# Nanobody variants against a phenylalanine–tRNA ligase domain

The target was the tRNA-binding domain of the phenylalanine–tRNA ligase beta subunit from Oceanobacillus iheyensis.

Target sequence: AEKNENIVVGYVETCEKHPDADKLNVTQVSVGEETLQIVCGAPNIAKGQKVAVAKPGAVLPGNMKIKKVKLRGVESNGMICSLQELGLEEKYIPTDIAEGIFVFPEDEDIEVGSKVD

Starting nanobody, numbered sequentially along the chain: AVQLQASGGGFVQPGGSLRLSCAASGFRFSLATMGWFRQAPGKEREFVSAINKRGDSTYYADSVKGRFTISRDNSKNTVYLQMNSLRAEDTATYYCAAGFHRYFPDYDSLAYSHWGQGTQVTVSS

A model of the two together, with the target as the first chain:
Amino acid sequence: AEKNENIVVGYVETCEKHPDADKLNVTQVSVGEETLQIVCGAPNIAKGQKVAVAKPGAVLPGNMKIKKVKLRGVESNGMICSLQELGLEEKYIPTDIAEGIFVFPEDEDIEVGSKVD
Amino acid sequence: AVQLQASGGGFVQPGGSLRLSCAASGFRFSLATMGWFRQAPGKEREFVSAINKRGDSTYYADSVKGRFTISRDNSKNTVYLQMNSLRAEDTATYYCAAGFHRYFPDYDSLAYSHWGQGTQVTVSS
């Protein structure tokens, strides 16, 4: 199906603590021609990462429809995905990265805004 | 198709107990934050309780703390709300909801993308 076409490579331009929640960060994530504010609670989120971004309207494996939401009062215009959310089965994901977002290796030549397969 | 089927409501006297269930299908329940909200006629929908995907972090509205307990069973795709010491002001339609901000429970209804049809709870003295 065409529902996953709204999952793209993003670049985390800024990552700052959420004003009202200790474990959340407010990020500004470039997806090429636009920058999305995304609230993220993953322990490994940091400025400078290339990540998988599900834009509003994306449908992740398992019928997880992503929409614009507010998290503790701050708008989030998408989601930064884990490997599990991208469709990998739990048994194939090392425990140390299972709870965090997927981060593309720094030395990979991956274009911001391109589709994530 | 997504379904959140809430059940377990009914009539109860003040001081009584009810257990609500919400059976989920059509989405990855184990990756979702689950919440309960309620709405009395003529009032705004309000937050009751929420639980993260693993079930180890919970939030409660101040009005229900100590009386209500949220839990989940990921093997049955079901979230529960145990309601004890019920009061007349607890009368409402109770809705379950699912959201994909799985790291923390949230009190804001705008954080939830899937909603059930609700179940009626009536507490009458």

Nothing here was measured: all structures were predicted, and each effect on binding was a computational judgement of the modelled interface.

## 1. F100P/F104I

With F100P/F104I in CDR3, the binder was predicted to far outbind the starting design. Its Phe100 had rested on target Met64, whereas Pro100 also reached Ile66 and Met79. Binder Ile104 kept the contact with target Leu24 and added Lys23. Target Met64 also exchanged binder partners, from Arg28 and Leu31 to Phe27 and His114. Compact, rigid proline may have suited this hydrophobic patch, although the replacements shared the credit. This variant became the template, the best design so far, on which further replacements were made.

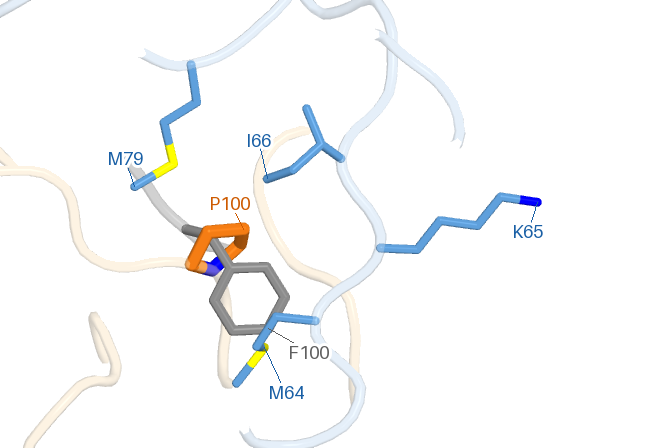
F100P, with the old side chain gray, the new one orange, and target Met64, Lys65, Ile66 and Met79 blue. Here and below, any dashes link polar atoms that lie close in one sampled model; some don't hold up in repeat predictions, and the text doesn't count them.

## 2. F27Y/H101F/D108E

In predicted binding, F27Y/H101F/D108E made the binder far inferior to the template. In CDR1, Phe27 had leaned on target Met64; in CDR3, His101 had grazed target Met79 and Glu85, and Asp108 had brushed target Lys70. The variant could not be placed reliably on the target, leaving no new contacts to interpret.

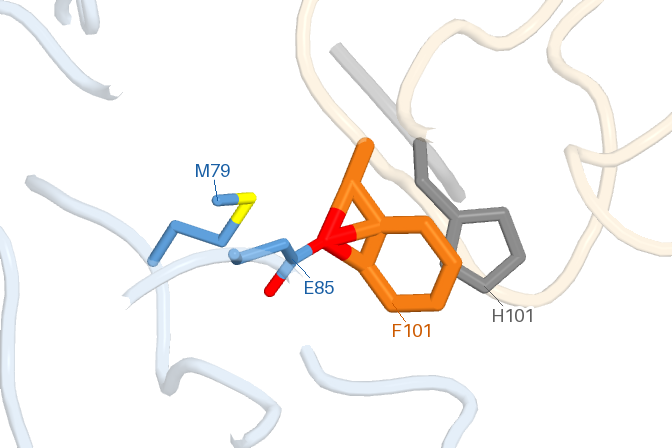
H101F beside target Met79 and Glu85.

## 3. Y59N/Y103F

The computed consequence of Y59N/Y103F for complex formation was a loss. CDR2 Tyr59 had lain against target Arg72, while the shorter Asn59 found no stable partner. Hydrogen bonds from binder Pro105 and Asp106 to that arginine also disappeared. CDR3 Phe103 retained target Gly41, Ala42 and Pro43 and added Glu99, Gly100 and Ile101, but the looser hold on Arg72 may have outweighed this broader contact.

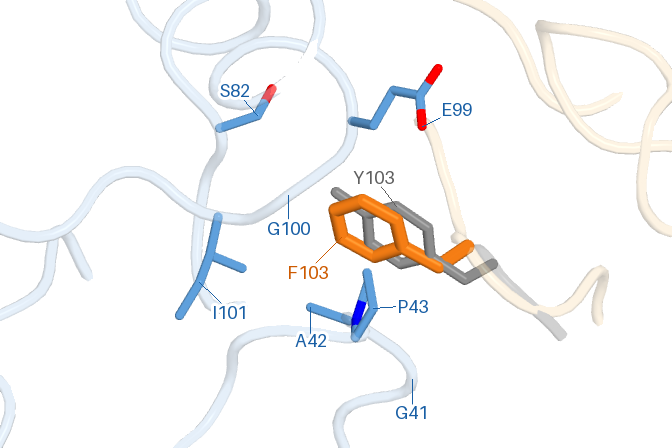
Y103F among target Gly41, Ala42, Pro43, Glu99, Gly100 and Ile101.

## 4. R54K/R102T/D106N

With R54K/R102T/D106N installed, the nanobody was expected to be a far inferior binder, and no credible complex emerged. CDR2 Arg54 had formed a salt bridge with target Glu99. CDR3 Arg102 and Asp106 had both contacted target Leu71, with the aspartate also engaging target Arg72 through a salt bridge and a hydrogen bond to its backbone. Neutral asparagine cannot form that bridge, one possible contribution to the loss.

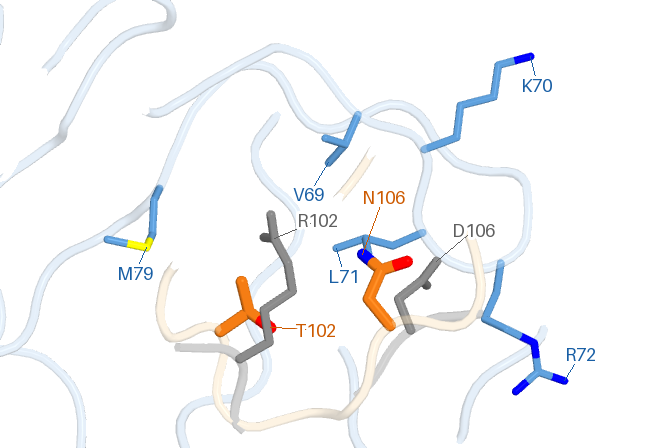
R102T/D106N near target Val69, Lys70, Leu71, Arg72 and Met79.

## 5. L31V/D108P

L31V/D108P sent predicted binding sharply down against the template. CDR1 Leu31 had rested on target Gln84, and CDR3 Asp108 had only skimmed target Lys70. Valine shortens the side chain, while proline restricts the backbone and removes its amide hydrogen. Either could have mattered, but the modelled complex was too uncertain to tell.

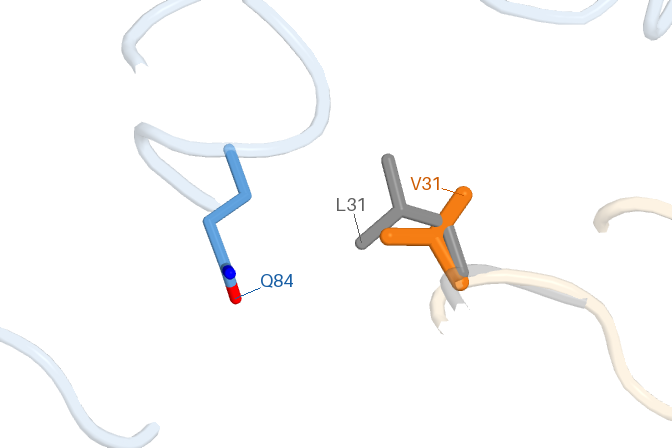
L31V near target Gln84, with the variant laid onto the template's pose.

## 6. G99F

The modelled effect of G99F was strongly unfavorable for binding. CDR3 Gly99 had been in marginal contact with target Met64. The new ring reached target Val69, but binder Pro100 lost target Ile66, and binder His114 lost both target Met64 and its hydrogen bond to the Asn63 backbone. The added bulk probably displaced neighbouring parts of the loop.

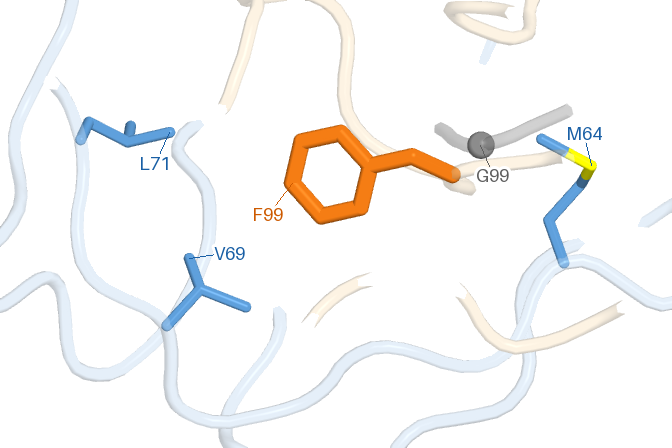
G99F with target Met64, Val69 and Leu71.

## 7. P100M

With P100M in place, the binder was predicted to underperform the template by a wide margin. Proline had spanned target Met64, Ile66 and Met79; methionine kept only Met64. Binder His114 let go of target Asn63 and Met64, and binder Tyr103 of target Pro43. New hydrogen bonds to the target backbone at Ile80 and Lys70 did not compensate, suggesting that proline's shape mattered beyond its hydrophobicity.

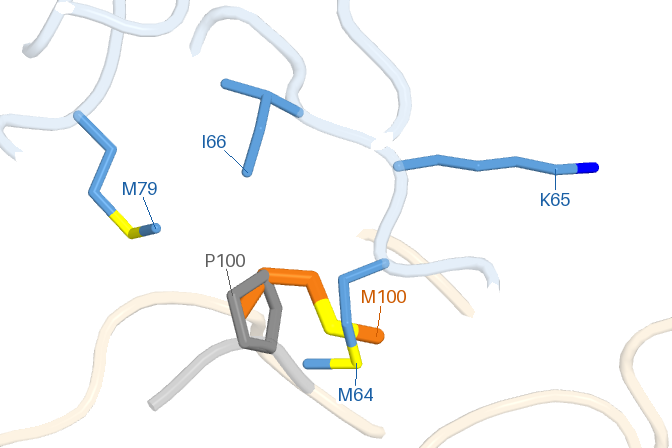
P100M facing target Met64, Lys65, Ile66 and Met79.

## 8. A111R

For binding the target, A111R was computed to leave the binder far inferior to the template. CDR3 Ala111 had lightly touched target Val69 and Leu71. No dependable complex was obtained, but a long, positive side chain plausibly fitted poorly beside these hydrophobic residues, in a target stretch that also carried Lys70 and Arg72.

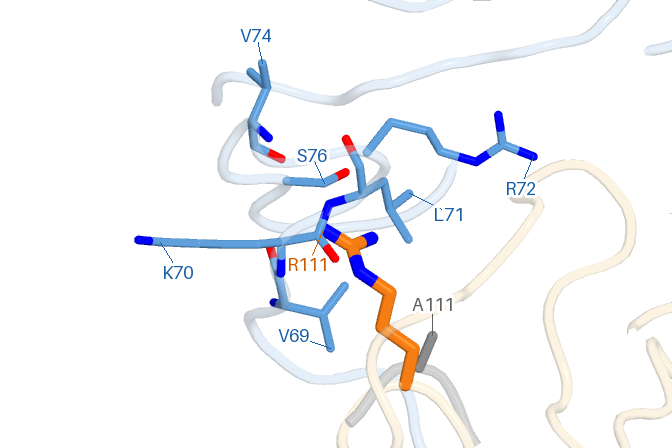
A111R laid onto the template's pose, near target Val69, Lys70, Leu71 and Arg72.

## 9. A111M

A111M brought a predicted loss in complex formation. Methionine pressed more fully on target Leu71 than alanine had, and binder Asp108 gained a hydrogen bond to the target Lys70 backbone. However, binder Tyr103 and Tyr107 lost their packing against target Pro43 and Arg72, respectively. Together with the arginine variant, this suggested that position 111 had little spare room.

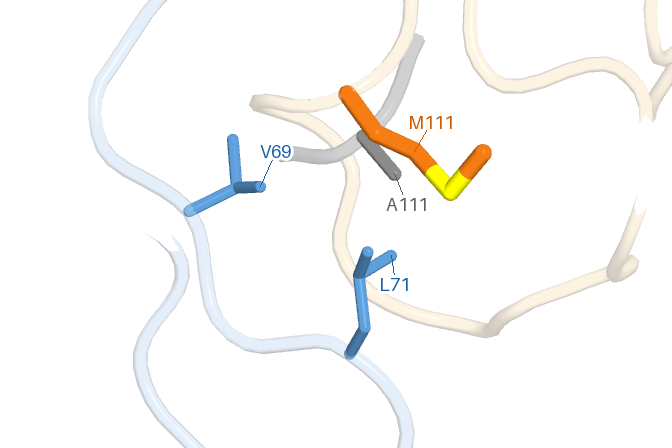
A111M beside target Val69 and Leu71.

## 10. H101M

Carrying H101M, the nanobody was expected to prove a much poorer binder than the template. CDR3 His101 had made only glancing contact with target Met79 and Glu85, yet the variant had no convincing bound arrangement. Those contacts did not explain so large a loss; histidine may have helped shape the loop.

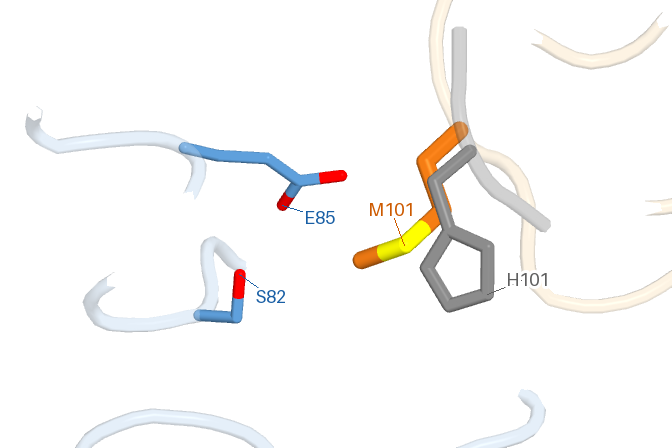
H101M near target Ser82 and Glu85.

## 11. I104G

With I104G on the binder, computed binding fell far below the template's. CDR3 Ile104 had nestled against target Lys23 and Leu24, whereas glycine scarcely reached Leu24. The binder's Pro105 backbone lost its hydrogen bond to target Arg72, although binder Asp108 gained one to the target Lys70 backbone. Removing the side chain probably cost hydrophobic burial and loosened the loop.

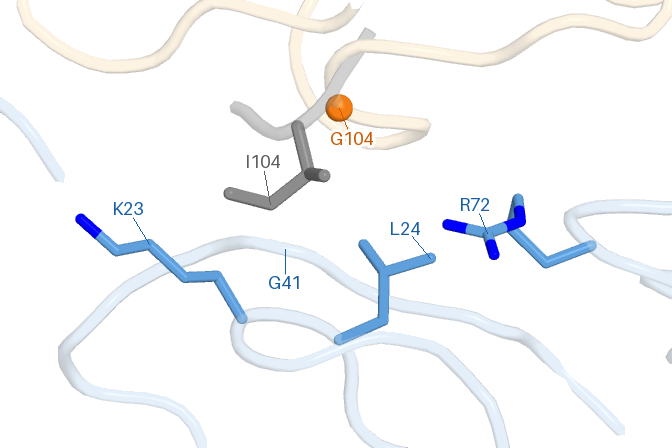
I104G with target Lys23, Leu24, Gly41 and Arg72.

## 12. R102M/L110Y/Y112D

The predicted effect of R102M/L110Y/Y112D was highly unfavorable. Within CDR3, Arg102 had lain against target Leu71, Leu110 had brushed target Lys67 and Val69, and Tyr112 had grazed that same lysine. Without a trustworthy model of the complex, the simultaneous changes in charge and size could not be disentangled.

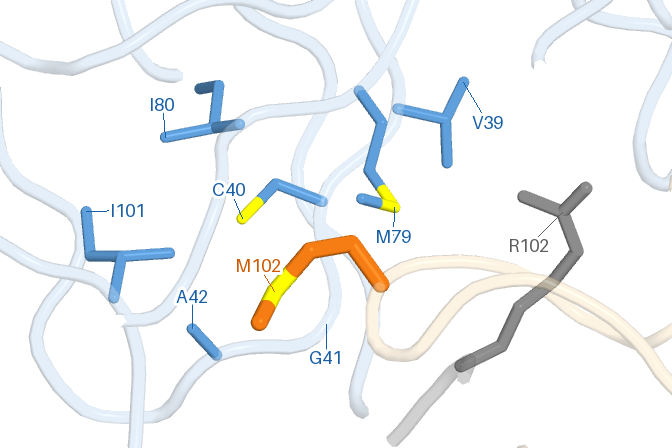
R102M with target Val39, Cys40, Gly41, Ala42, Met79, Ile80 and Ile101.

## 13. A98S/R102F

With A98S/R102F in CDR3, the modelled binder appeared to fall far short of the template. Ser98 gave up alanine's faint contact with target Met64, while Phe102 met target Leu71 as arginine had. Elsewhere, binder Tyr103 lost target Pro43, and binder His114 lost its hold on target Asn63 and Met64. Either replacement might have shifted the loop.

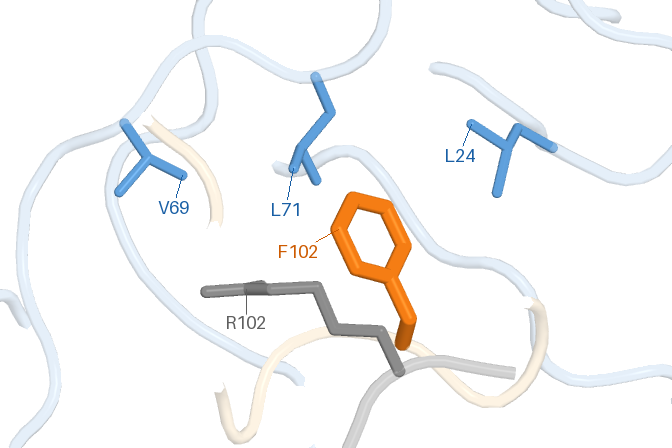
R102F near target Leu24, Val69 and Leu71.

## 14. P100L/H114Y

In expected binding, P100L/H114Y made the binder far inferior to the template, and its position on the target was unresolved. Binder Pro100 had covered target Met64, Ile66 and Met79, while binder His114 had contacted target Met64 and hydrogen-bonded to the Asn63 backbone. Enlarging both CDR3 residues may have crowded their shared patch.

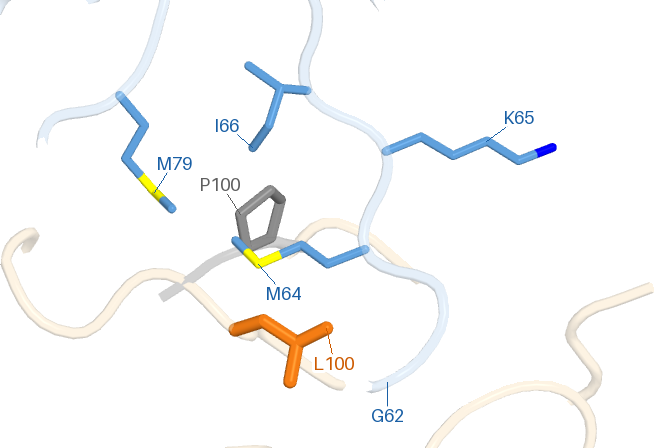
P100L among target Gly62, Met64, Lys65, Ile66 and Met79.

## 15. R102I

The computed consequence of R102I for complex formation was a gain. Arginine had rested on target Leu71; isoleucine only skimmed target Ser82 and Glu85, and binder Tyr103 lost target Pro43. These contacts did not account for the improvement, though a shorter, uncharged side chain may have been easier to accommodate in CDR3. This variant became the template.

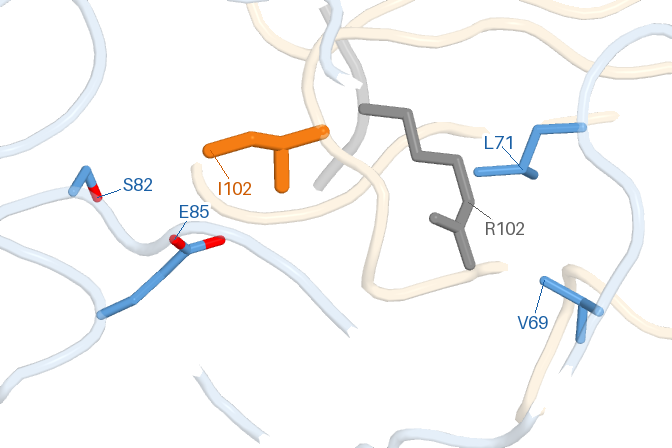
R102I with target Val69, Leu71, Ser82 and Glu85.

## 16. G99Q/Y107P

With G99Q/Y107P installed, the nanobody was predicted to be a much weaker binder than the template, with no reliable placement. CDR3 Gly99 had just reached target Met64, and binder Tyr107 had leaned on target Arg72 while hydrogen-bonding to the Gly73 backbone. Bulk at position 99 may again have interfered, or proline may have distorted the loop.

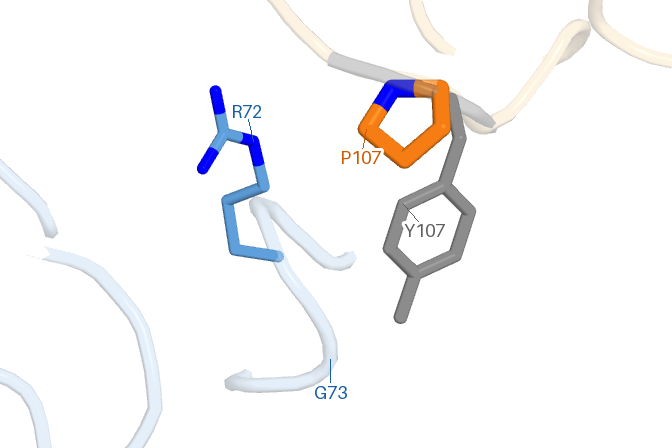
Y107P laid onto the template's pose, beside target Arg72 and Gly73.

## 17. R28I/I102S/Y107D

R28I/I102S/Y107D moved predicted binding up against the template. In CDR3, Ser102 hydrogen-bonded to target Glu85, which isoleucine had merely grazed. In CDR1, Ile28 dropped arginine's faint contacts with target Gln84 and Leu88, and binder Asp107 gave up tyrosine's contacts with target Arg72 and Gly73.

Elsewhere, binder Lys53 gained a salt bridge to target Glu99, and binder Leu31 and Tyr103 met target Glu85 and Pro43, respectively, while the binder's Leu110 backbone lost a hydrogen bond to target Lys67. A small hydroxyl side chain plausibly suited the Glu85 carboxylate, but its contribution was not isolated. All three replacements were carried into the template.

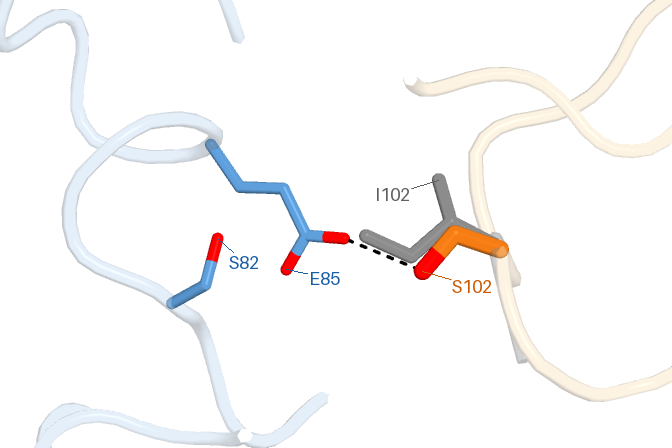
I102S beside target Ser82 and Glu85.

## 18. G26I

The modelled effect of G26I was unfavorable for binding. CDR1 Gly26 had lightly touched target Gly62, while isoleucine found no lasting partner. Binder Ile28 replaced Phe27 against target Met64. Binder Lys53 lost its bridge to target Glu99, and binder Asp108 its hydrogen bond to the target Lys70 backbone. Glycine may have allowed a CDR1 conformation that branched isoleucine resisted.

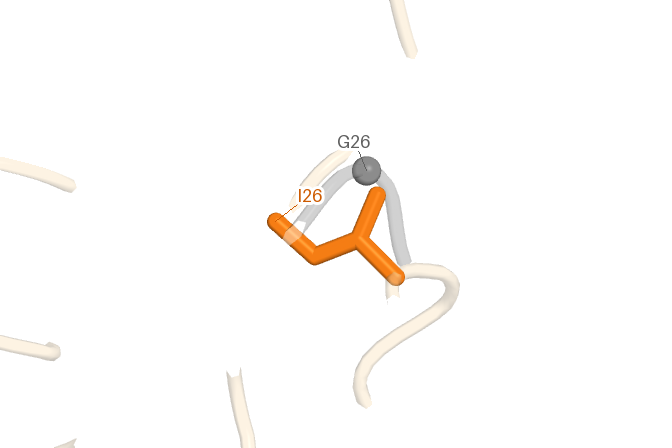
G26I, with no target residue close enough to be drawn.

## The best design and what the target wants

The best design was variant 17, which differed from the start by R28I/F100P/R102S/F104I/Y107D. It was predicted to bind far better than the start, through a confidently modelled interface.

Final sequence: AVQLQASGGGFVQPGGSLRLSCAASGFIFSLATMGWFRQAPGKEREFVSAINKRGDSTYYADSVKGRFTISRDNSKNTVYLQMNSLRAEDTATYYCAAGPHSYIPDDDSLAYSHWGQGTQVTVSS

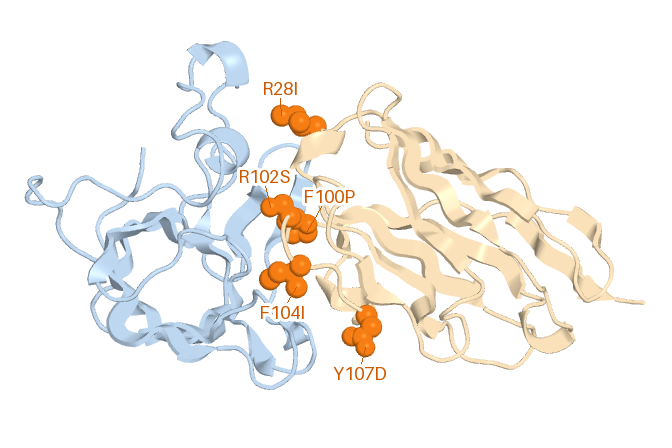
The final complex, with the target pale blue, the binder pale orange and side chains that differ from the start as orange spheres.

The predictions favored a CDR3 that fitted closely over the target's hydrophobic surface. Binder Pro100 covered target Met64 and Ile66, binder His101 met target Leu71 and Met79, and the binder's aliphatic Ile104 reached target Leu24, Val39, Cys40 and Leu71. Binder Phe27, Ser113 and His114 also gathered around target Met64, while binder Leu31 lay against target Gln84 and Glu85.

Around this core, they favored well-placed polar groups. Binder Lys53 and Arg54 supplied positive charge to target Glu99, and binder Ser102 offered a small hydrogen-bond donor to target Glu85. Binder Tyr103 combined packing on target Gly41 to Pro43 with hydrogen bonds to Glu99 and the Gly100 backbone. Binder Asp106, Asp108, Ser113 and His114 hydrogen-bonded to the target backbone, and the binder's aromatic Tyr59 rested on target Arg72.

The predictions argued against bulky replacements for binder Gly26, Gly99 and Ala111, methionine at positions 100 or 101, and removal of the side chain at 104. Prolines at 107 and 108 were also suspect, though tested only in combinations. Overall, they favored preserving the fit of the whole loop, since a new local contact often came with losses elsewhere.